Fitting a minibinder to the surface of HARBI1

How does a small helical protein grip a surface made largely of loops? Such a site mixes greasy side chains with exposed backbone, and a binder must cover the former without leaving the latter short of hydrogen bonds. Our target was the putative nuclease HARBI1 from Pleurodeles waltl, possibly just one domain of it.

The target sequence: MLASGSFQTTCALVSGISQPSFSAFLPKVLDAIISLTLRHICFPNTQQKQQETKQGFYQIHGFPHVLGAIDCTHVRIVPPAATKHLYRNRKHTHSINVQAIVDHRGFITNIMAKYPGSVHDSFIFRHCTINQHFQDGRYGNGLLVADQGYGIQPWIMTPFANPSTASERAYNEAHRRTGTIVERTFGIL

The starting binder, 63 residues forming two helices joined by a loop: MSEKEIKKRYKKAIKENHSDLLDDSDPLFRGLSKKERLEKFEKLIEEDFKNYLDFLEFKEERQ

A model of the two together, with the target as the first chain:
């Protein structure tokens, strides 16, 4: 509720005001609430928080040991003239490629918003701090659910492209349900 | 289906999805020979496969 839910609540409170003119007449209290919400974006870093997250994913989606669903989305921008080509994505628009991890409640627990739209999802993850922390053993047997574009790591679970057995289809169904959480979160953003 | 056959299918699926993992520019594979990259790739698959097996075991427990 806090990260994603607080963001939705804040957006709902100011929805009567133009989004481009978010220089709202709202008092400093709302600005403080927004700042506190963003400060609480935290990947589960204690054994207790990790276990709670794993239990939540398992109870809701039937996928054990999951600490987050990860995906990228393109956010369109007006690119700098000198480096315009770096921001050009596959669809020939200009964007930043934003990686986010969400928990079982849909709250953003990690975000990376600094790569141009020409940068592939797997590159972003391989060079991000969260991947290094997994490699350092901070999260034990914890997993991330990711789409097919992500690179292989012991903690990255991707779907079968062409599932043909009942087990493979069941896995892909649990994977799809889990990944829908991050897609829904991106739809809010 | 035997665990050996499940593993063979999983390995094939991963290889289909991850041909770029043999790229020399990747920090995981930088400076490795082709043989060394394939060996490292196989080890990563083995570790990842254990998590798929764990999923299957948890699914059976729910039945």
């Amino acid at each position: 509720m806090l990260a994603s839910g607080s963001f939705q609540t804040t957006c709902a409170l100011v929805s009567g005001i133009s989004q481009p003119s978010f220089s709202a007449f709202l008092p400093k209290v709302l600005d403080a609430i927004i700042s506190l919400t963003l400060r609480h974006i935290c990947f589960p870093n204690t054994q207790q928080k990790q276990q709670e997250t794993k239990q939540g994913f398992y109870q809701i989606h039937g996928f054990p040991h999951v600490l987050g669903a990860i995906d990228c989305t393109h956010v369109r921008i007006v690119p700098p003239a000198a480096t315009k080509h770096l921001y050009r994505n596959r669809k020939h628009t200009h964007s930043i490629n934003v990686q986010a991890i969400v928990d079982h409640r849909g709250f953003i627990t990690n975000i990376m918003a600094k790569y141009p739209g020409s940068v592939h999802d797997s590159f972003i993850f391989r060079h991000c701090t969260i991947n290094q922390h997994f490699q350092d053993g901070r999260y034990g047997n914890g997993l991330l659910v990711a789409d097919q574009g992500y690179g292989i790591q012991p903690w990255i679970m991707t779907p079968f492209a062409n599932p043909s057995t009942a087990s493979e289809r069941a896995y892909n169904e649990a994977h799809r349900r889990t990944g829908t959480i991050v897609e829904r979160t991106f739809g809010i953003l | 289906m035997s665990e050996k056959e499940i593993k063979k299918r999983y390995k094939k699926a991963i290889k289909e999805n991850h041909s770029d993992l043999l790229d020399d520019s990747d920090p995981l594979f930088r400076g490795l020979s082709k043989k060394e990259r394939l060996e490292k790739f196989e080890k990563l698959i083995e570790e990842d496969f254990k998590n798929y097996l764990d999923f299957l075991e948890f699914k059976e427990e729910r039945q």

All structures and all shifts in binding came from computation, and no experiment checked them. Each step was compared with the reference, the best design up to then. Residues belong to the binder unless assigned to the target.

We began with R9L, E16R and F55M. In the first helix, R9 hydrogen-bonded to target S164 and paired with target E168, while E16 had no steady partner. F55, in the second helix, sat among the target's F63, A170, Y171 and A174. The result was a large predicted loss, with no reliable placement of the binder. Losing the charge pair or the ring could each have mattered.

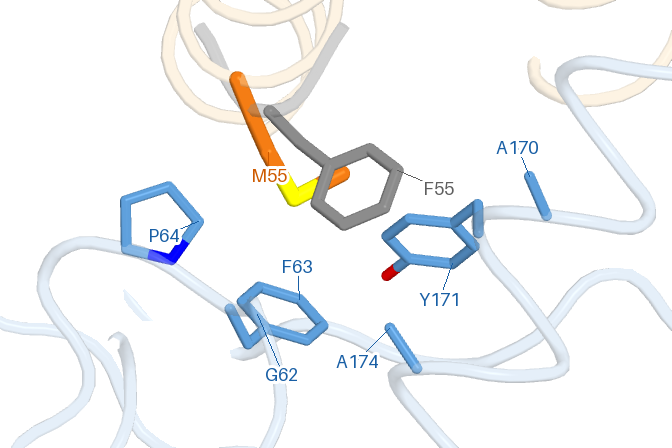
F55M laid onto the earlier pose near target F63, Y171 and A174, with the old side chain gray, the new one orange and target residues blue. The close-ups each come from a single predicted structure, whose polar contacts are dashed; the discussion ignores those that don't recur across predictions.

Next came D48N, in the second helix, where the aspartate only grazed target Q153, P154, I156 and M157. This brought a predicted gain and became the reference. The asparagine packed against target I152 and hydrogen-bonded to the backbone of target Q153, P154 and I156. An amide can donate hydrogen bonds as well as accept them, which probably suited this stretch better than a carboxylate did.

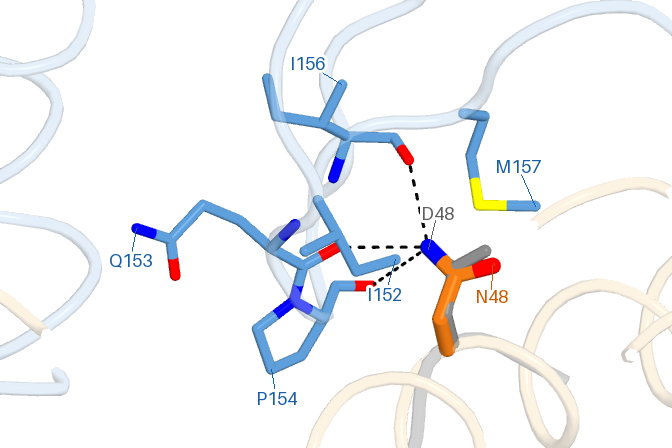
D48N beside target Q153, P154 and I156.

L44M, D54N and F58M all altered the second helix. L44 lay against target I152 and P154, D54 hydrogen-bonded to target H65, and F58 covered target Y58, P64 and H65. Predicted binding held level, and the reference stayed. M44 and N54 preserved the old contacts, while M58 kept target Y58 and P64, suggesting that methionine could stand in for either nonpolar residue.

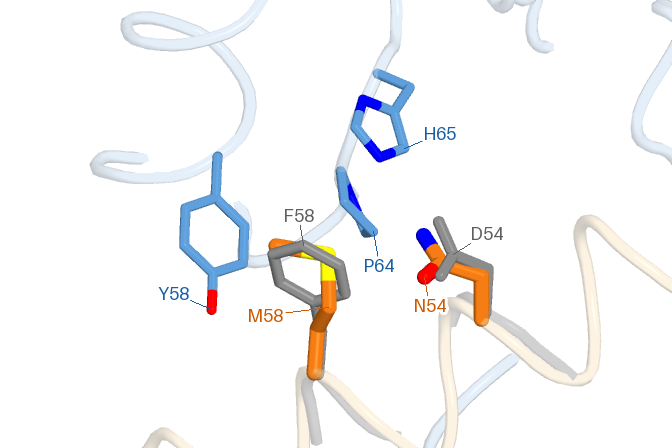
F58M and D54N near target Y58, P64 and H65.

The following step combined H18Y, D26Y and Y52N. H18, in the first helix, touched target G151 and I152; D26, in the loop, formed a salt bridge with target R126; and Y52, in the second helix, rested on target F160 and Y171. A large predicted loss followed, with no dependable pose. Removing the salt bridge or the aromatic packing was a plausible cause, but the replacements could not be separated.

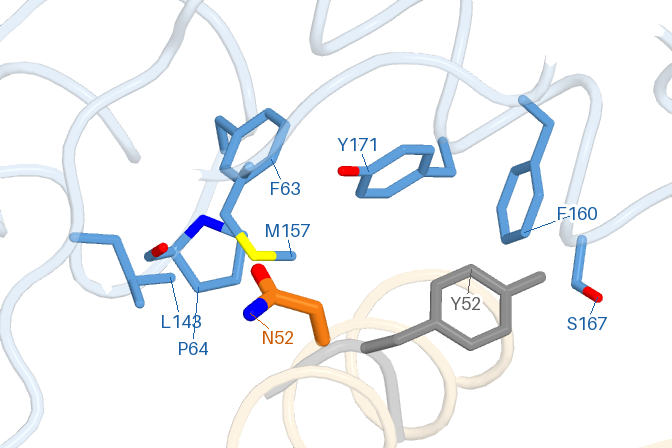
Y52N near target F160 and Y171.

I14L changed a first-helix residue that just brushed target I152 and T158. There was no predicted change, so it was set aside. Leucine made the same faint contact, as though rearranging the branch added no useful reach.

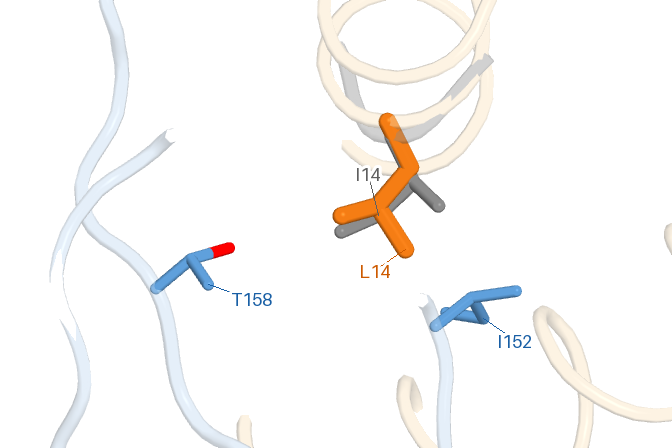
I14L beside target I152 and T158.

Then came I14M, H18Y and E57R. I14 still skimmed the surface, H18 lay on target G151 and I152, and E57, in the second helix, had no lasting contact. The trio gave a predicted gain and formed the new reference. M14 reached target F160, Y18 added a hydrogen bond to target T158, and F29 in the loop settled on target I152, while R57 stayed free. Longer side chains may have filled the interface better, though none could claim the credit alone. H18Y was evidently tolerable without its earlier companions.

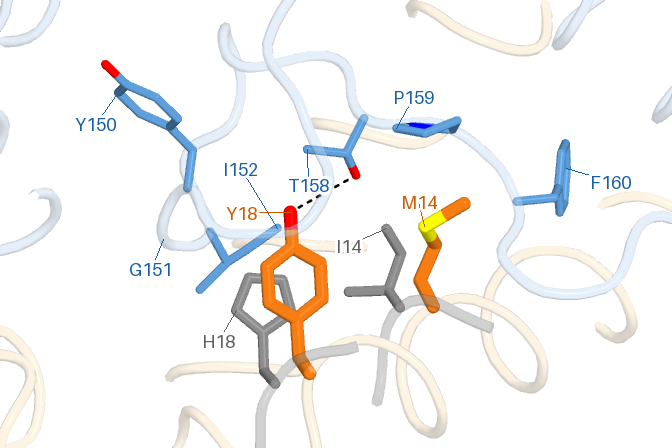
H18Y and I14M near target I152, T158 and F160.

With R9K, N51K and F58D, the step touched both helices. R9 engaged target S164 and E168. N51 packed on target L143 and M157 and bonded to the backbone of target P154, and F58 covered target Y58, P64 and H65. The set was dropped after a predicted loss. K51 kept its contacts, but K9 traded its polar partners for packing on target T165, and D58 left target H65 while hydrogen-bonding to target Y58. The missing salt bridge and a charge on a ring-rich patch were both suspects.

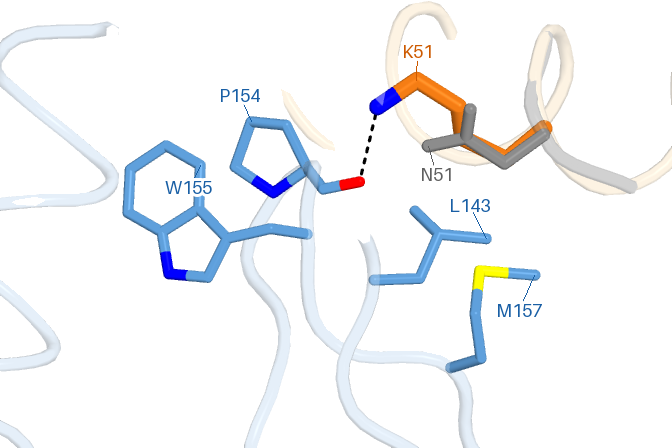
N51K near target L143, P154 and M157.

Another step tried N51F, F58P and R62D. N51 and F58 sat as before, and R62, near the binder's end, bonded to the backbone of target Y58 and Q59. Here the predicted loss was large. F51 shifted to target H65, N141 and L143, giving up its backbone bond, and neither P58 nor D62 held a steady contact. Proline may well have disrupted the end of the helix.

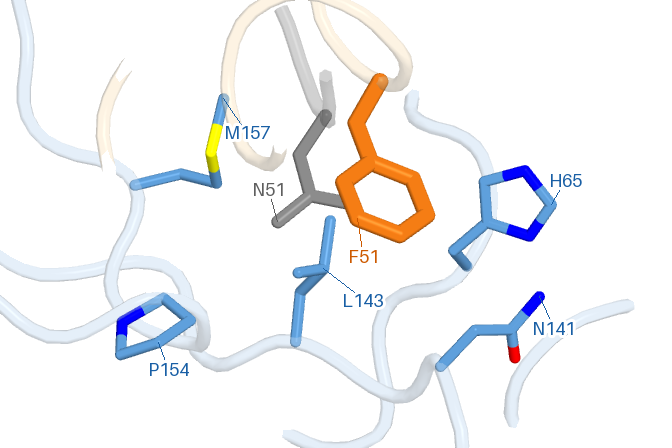
N51F among target H65, N141, L143 and P154.

Y10M, M14F, I45Y and F55M came together. Y10 and M14 both pressed on target F160, I45 in the second helix scarcely met target I152, and F55 occupied its pocket beside target Y171. The modelling returned a large predicted loss and no trustworthy complex. F55M had now appeared in two such sets, but crowding by the new rings or the removal of Y10 could also explain this one.

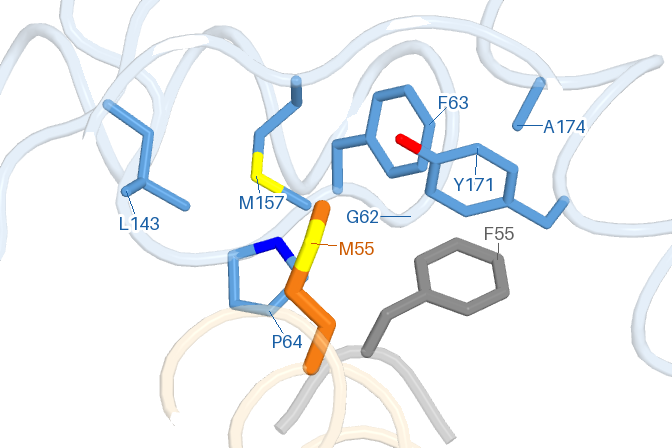
F55M near target F63, P64 and Y171.

We turned to D26E, E47N, L56T and K59Q. D26 paired with target R126; along the second helix, E47 touched target P154, L56 grazed target S167, and K59 lay on target A170. These amounted to a predicted loss, even though E26 kept the salt bridge and N47 added a bond to the backbone of target P154. T56 remained marginal, Q59 drew back from target A170, and P27 and L28 lost their packing around target R126. Perhaps the longer acid displaced the loop.

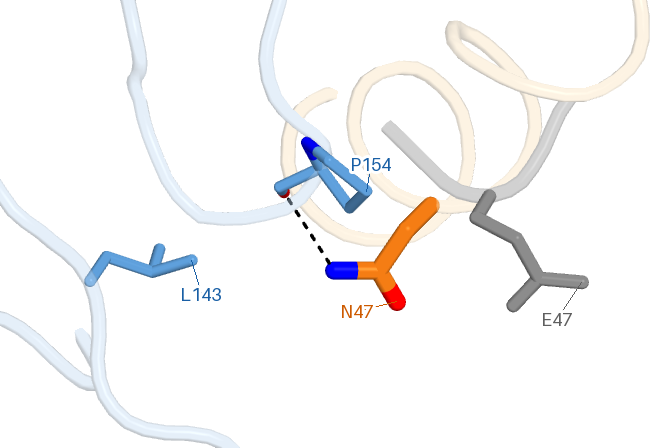
E47N near target L143 and P154.

The next set was D20G, E46D, D54E and F58M. D20 in the loop and E46 in the second helix had no regular partners, D54 by now barely reached target P64 and H65, and F58 covered its usual patch. A predicted gain made this the reference. E54 both packed on and hydrogen-bonded to target H65, and M58 kept the patch covered. G20 and D46 made no steady contact, but Y18 exchanged its bond to target T158 for one to the backbone of target Y150. Glutamate's extra reach may have helped, as may a more flexible loop.

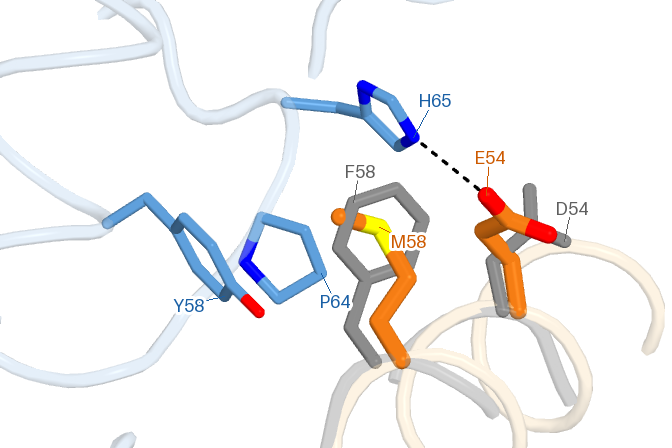
F58M and D54E near target Y58, P64 and H65.

M14I, E54S and M58F acted on the residue touching target F160, the partner of target H65, and the cover for target Y58 and P64. The outcome was a predicted loss. F58 packed much as methionine had, but I14 fell short of target F160, S54 hardly touched target H65, and N17 and Y18 lost their bonds to the target backbone. Shortening positions 14 and 54 seemed the likelier explanation.

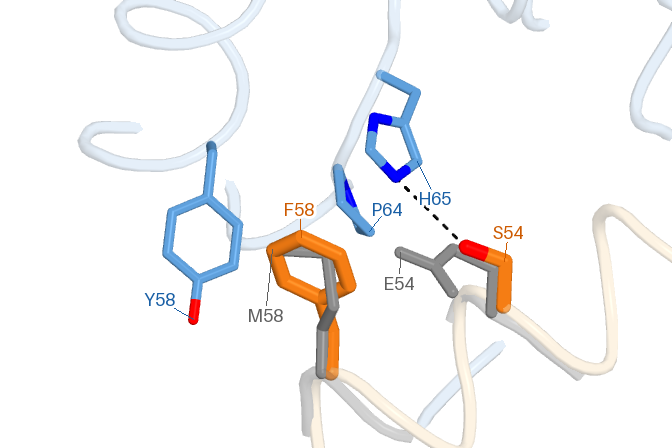
M58F and E54S near target Y58, P64 and H65.

In F41Y, Y52Q and E54G, the outgoing second-helix residues touched target I152, target F160 and Y171, and target H65, respectively. No convincing pose emerged, and the predicted loss was large. Once again an amide had replaced Y52, hinting that its ring mattered, although a helix-weakening glycine or an added hydroxyl could have contributed.

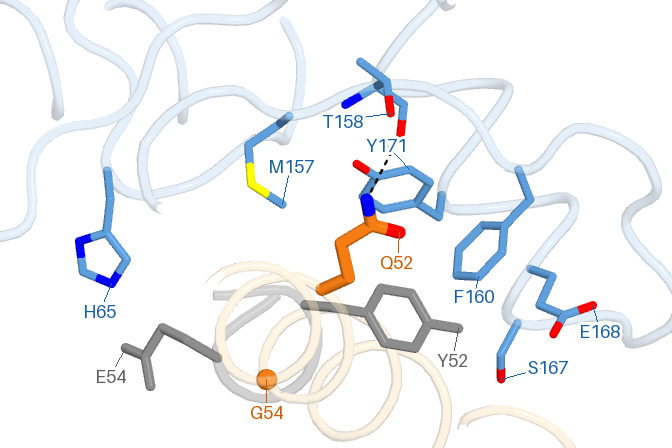
Y52Q and E54G near target H65, F160 and Y171.

F55V, on its own, replaced the ring nestled among target F63, P64, A170, Y171 and A174. Predicted binding was essentially unchanged, and the reference stood. Valine kept target F63, P64 and Y171 while letting go of the alanines. A ring was apparently not required here, so its absence alone was a poor explanation for the losses involving F55M.

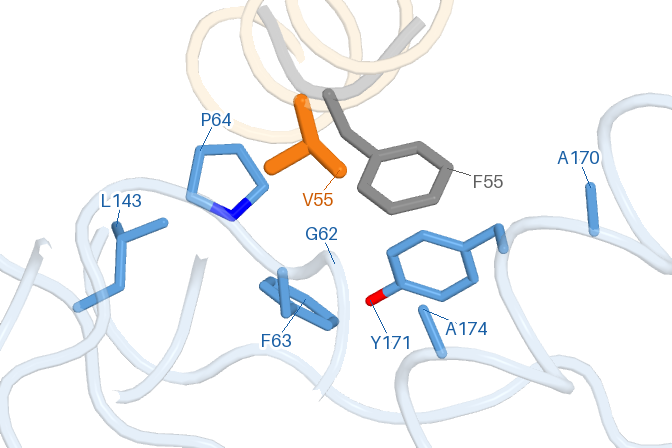
F55V among target F63, P64, Y171 and A174.

L28Q changed a loop residue that leaned on target R126. It produced a predicted loss. The glutamine bonded to the backbone of target I152 instead, while N17, Y18 and L21 lost packing on target Q148 and G149. The new hydrogen bond apparently did not repay the nonpolar contact given up.

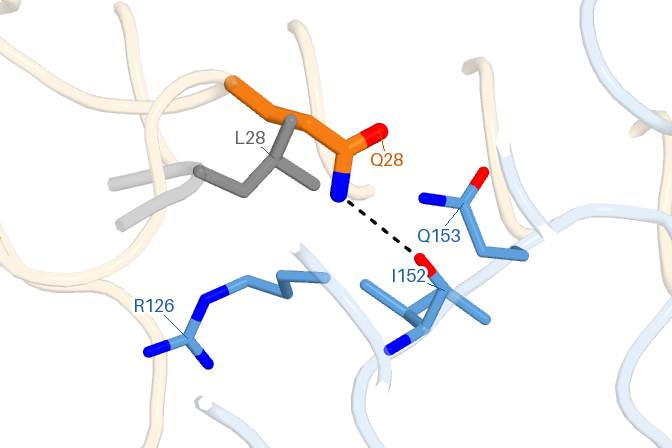
L28Q near target R126, I152 and Q153.

R62K replaced an arginine that packed on target Y58 and bonded to its backbone. The prediction showed no clear change, and the replacement was not kept. Lysine retained the packing without the bond, which suggested that the bond contributed little.

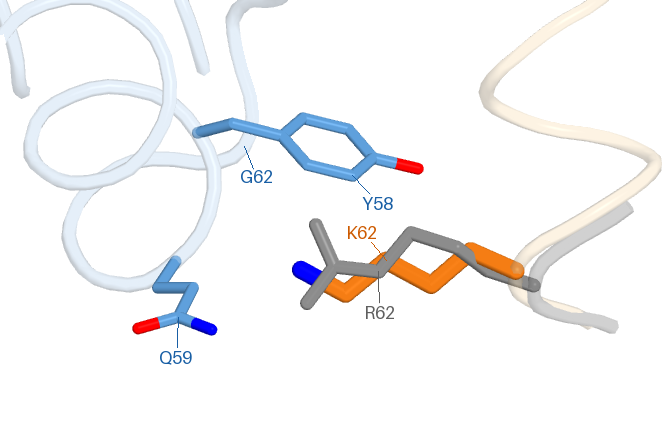
R62K near target Y58 and Q59.

The best design therefore carried I14M, H18Y, D20G, E46D, D48N, D54E, E57R and F58M. It showed a large predicted gain over the start, with a confidently modelled interface.

Its sequence: MSEKEIKKRYKKAMKENYSGLLDDSDPLFRGLSKKERLEKFEKLIDENFKNYLEFLRMKEERQ

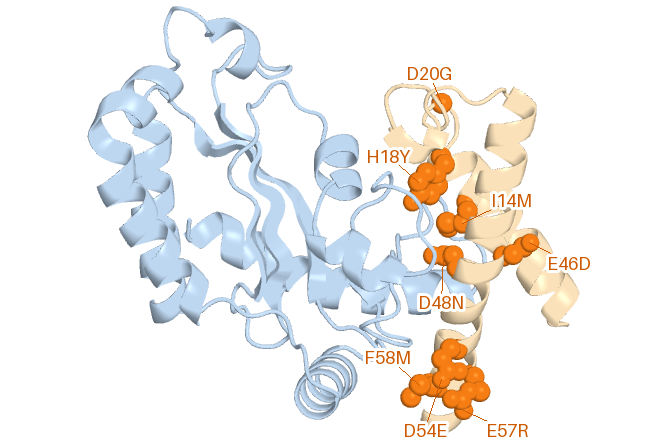
The final complex, with the target pale blue, the binder pale orange and side chains that differ from the start as orange spheres.

So what did this target want? The predictions most directly favored an amide at binder position 48, facing the target backbone from Q153 to I156, and nonpolar leucine over glutamine at 28, against target R126. With less certainty, since these were changed in groups, they favored Y10, M14 and Y52 around target F160, Y18 beside target Y150, N51 against target L143 and M157, and glutamate at 54 to reach target H65. The charge pairs of R9 with target E168 and D26 with target R126 also appeared worth keeping.

The predictions allowed phenylalanine or valine at 55, methionine or phenylalanine at 58, and either arginine or lysine at 62. They argued against sets that put small polar residues at 52, or a charge or proline at 58, and against trading established packing for an extra hydrogen bond.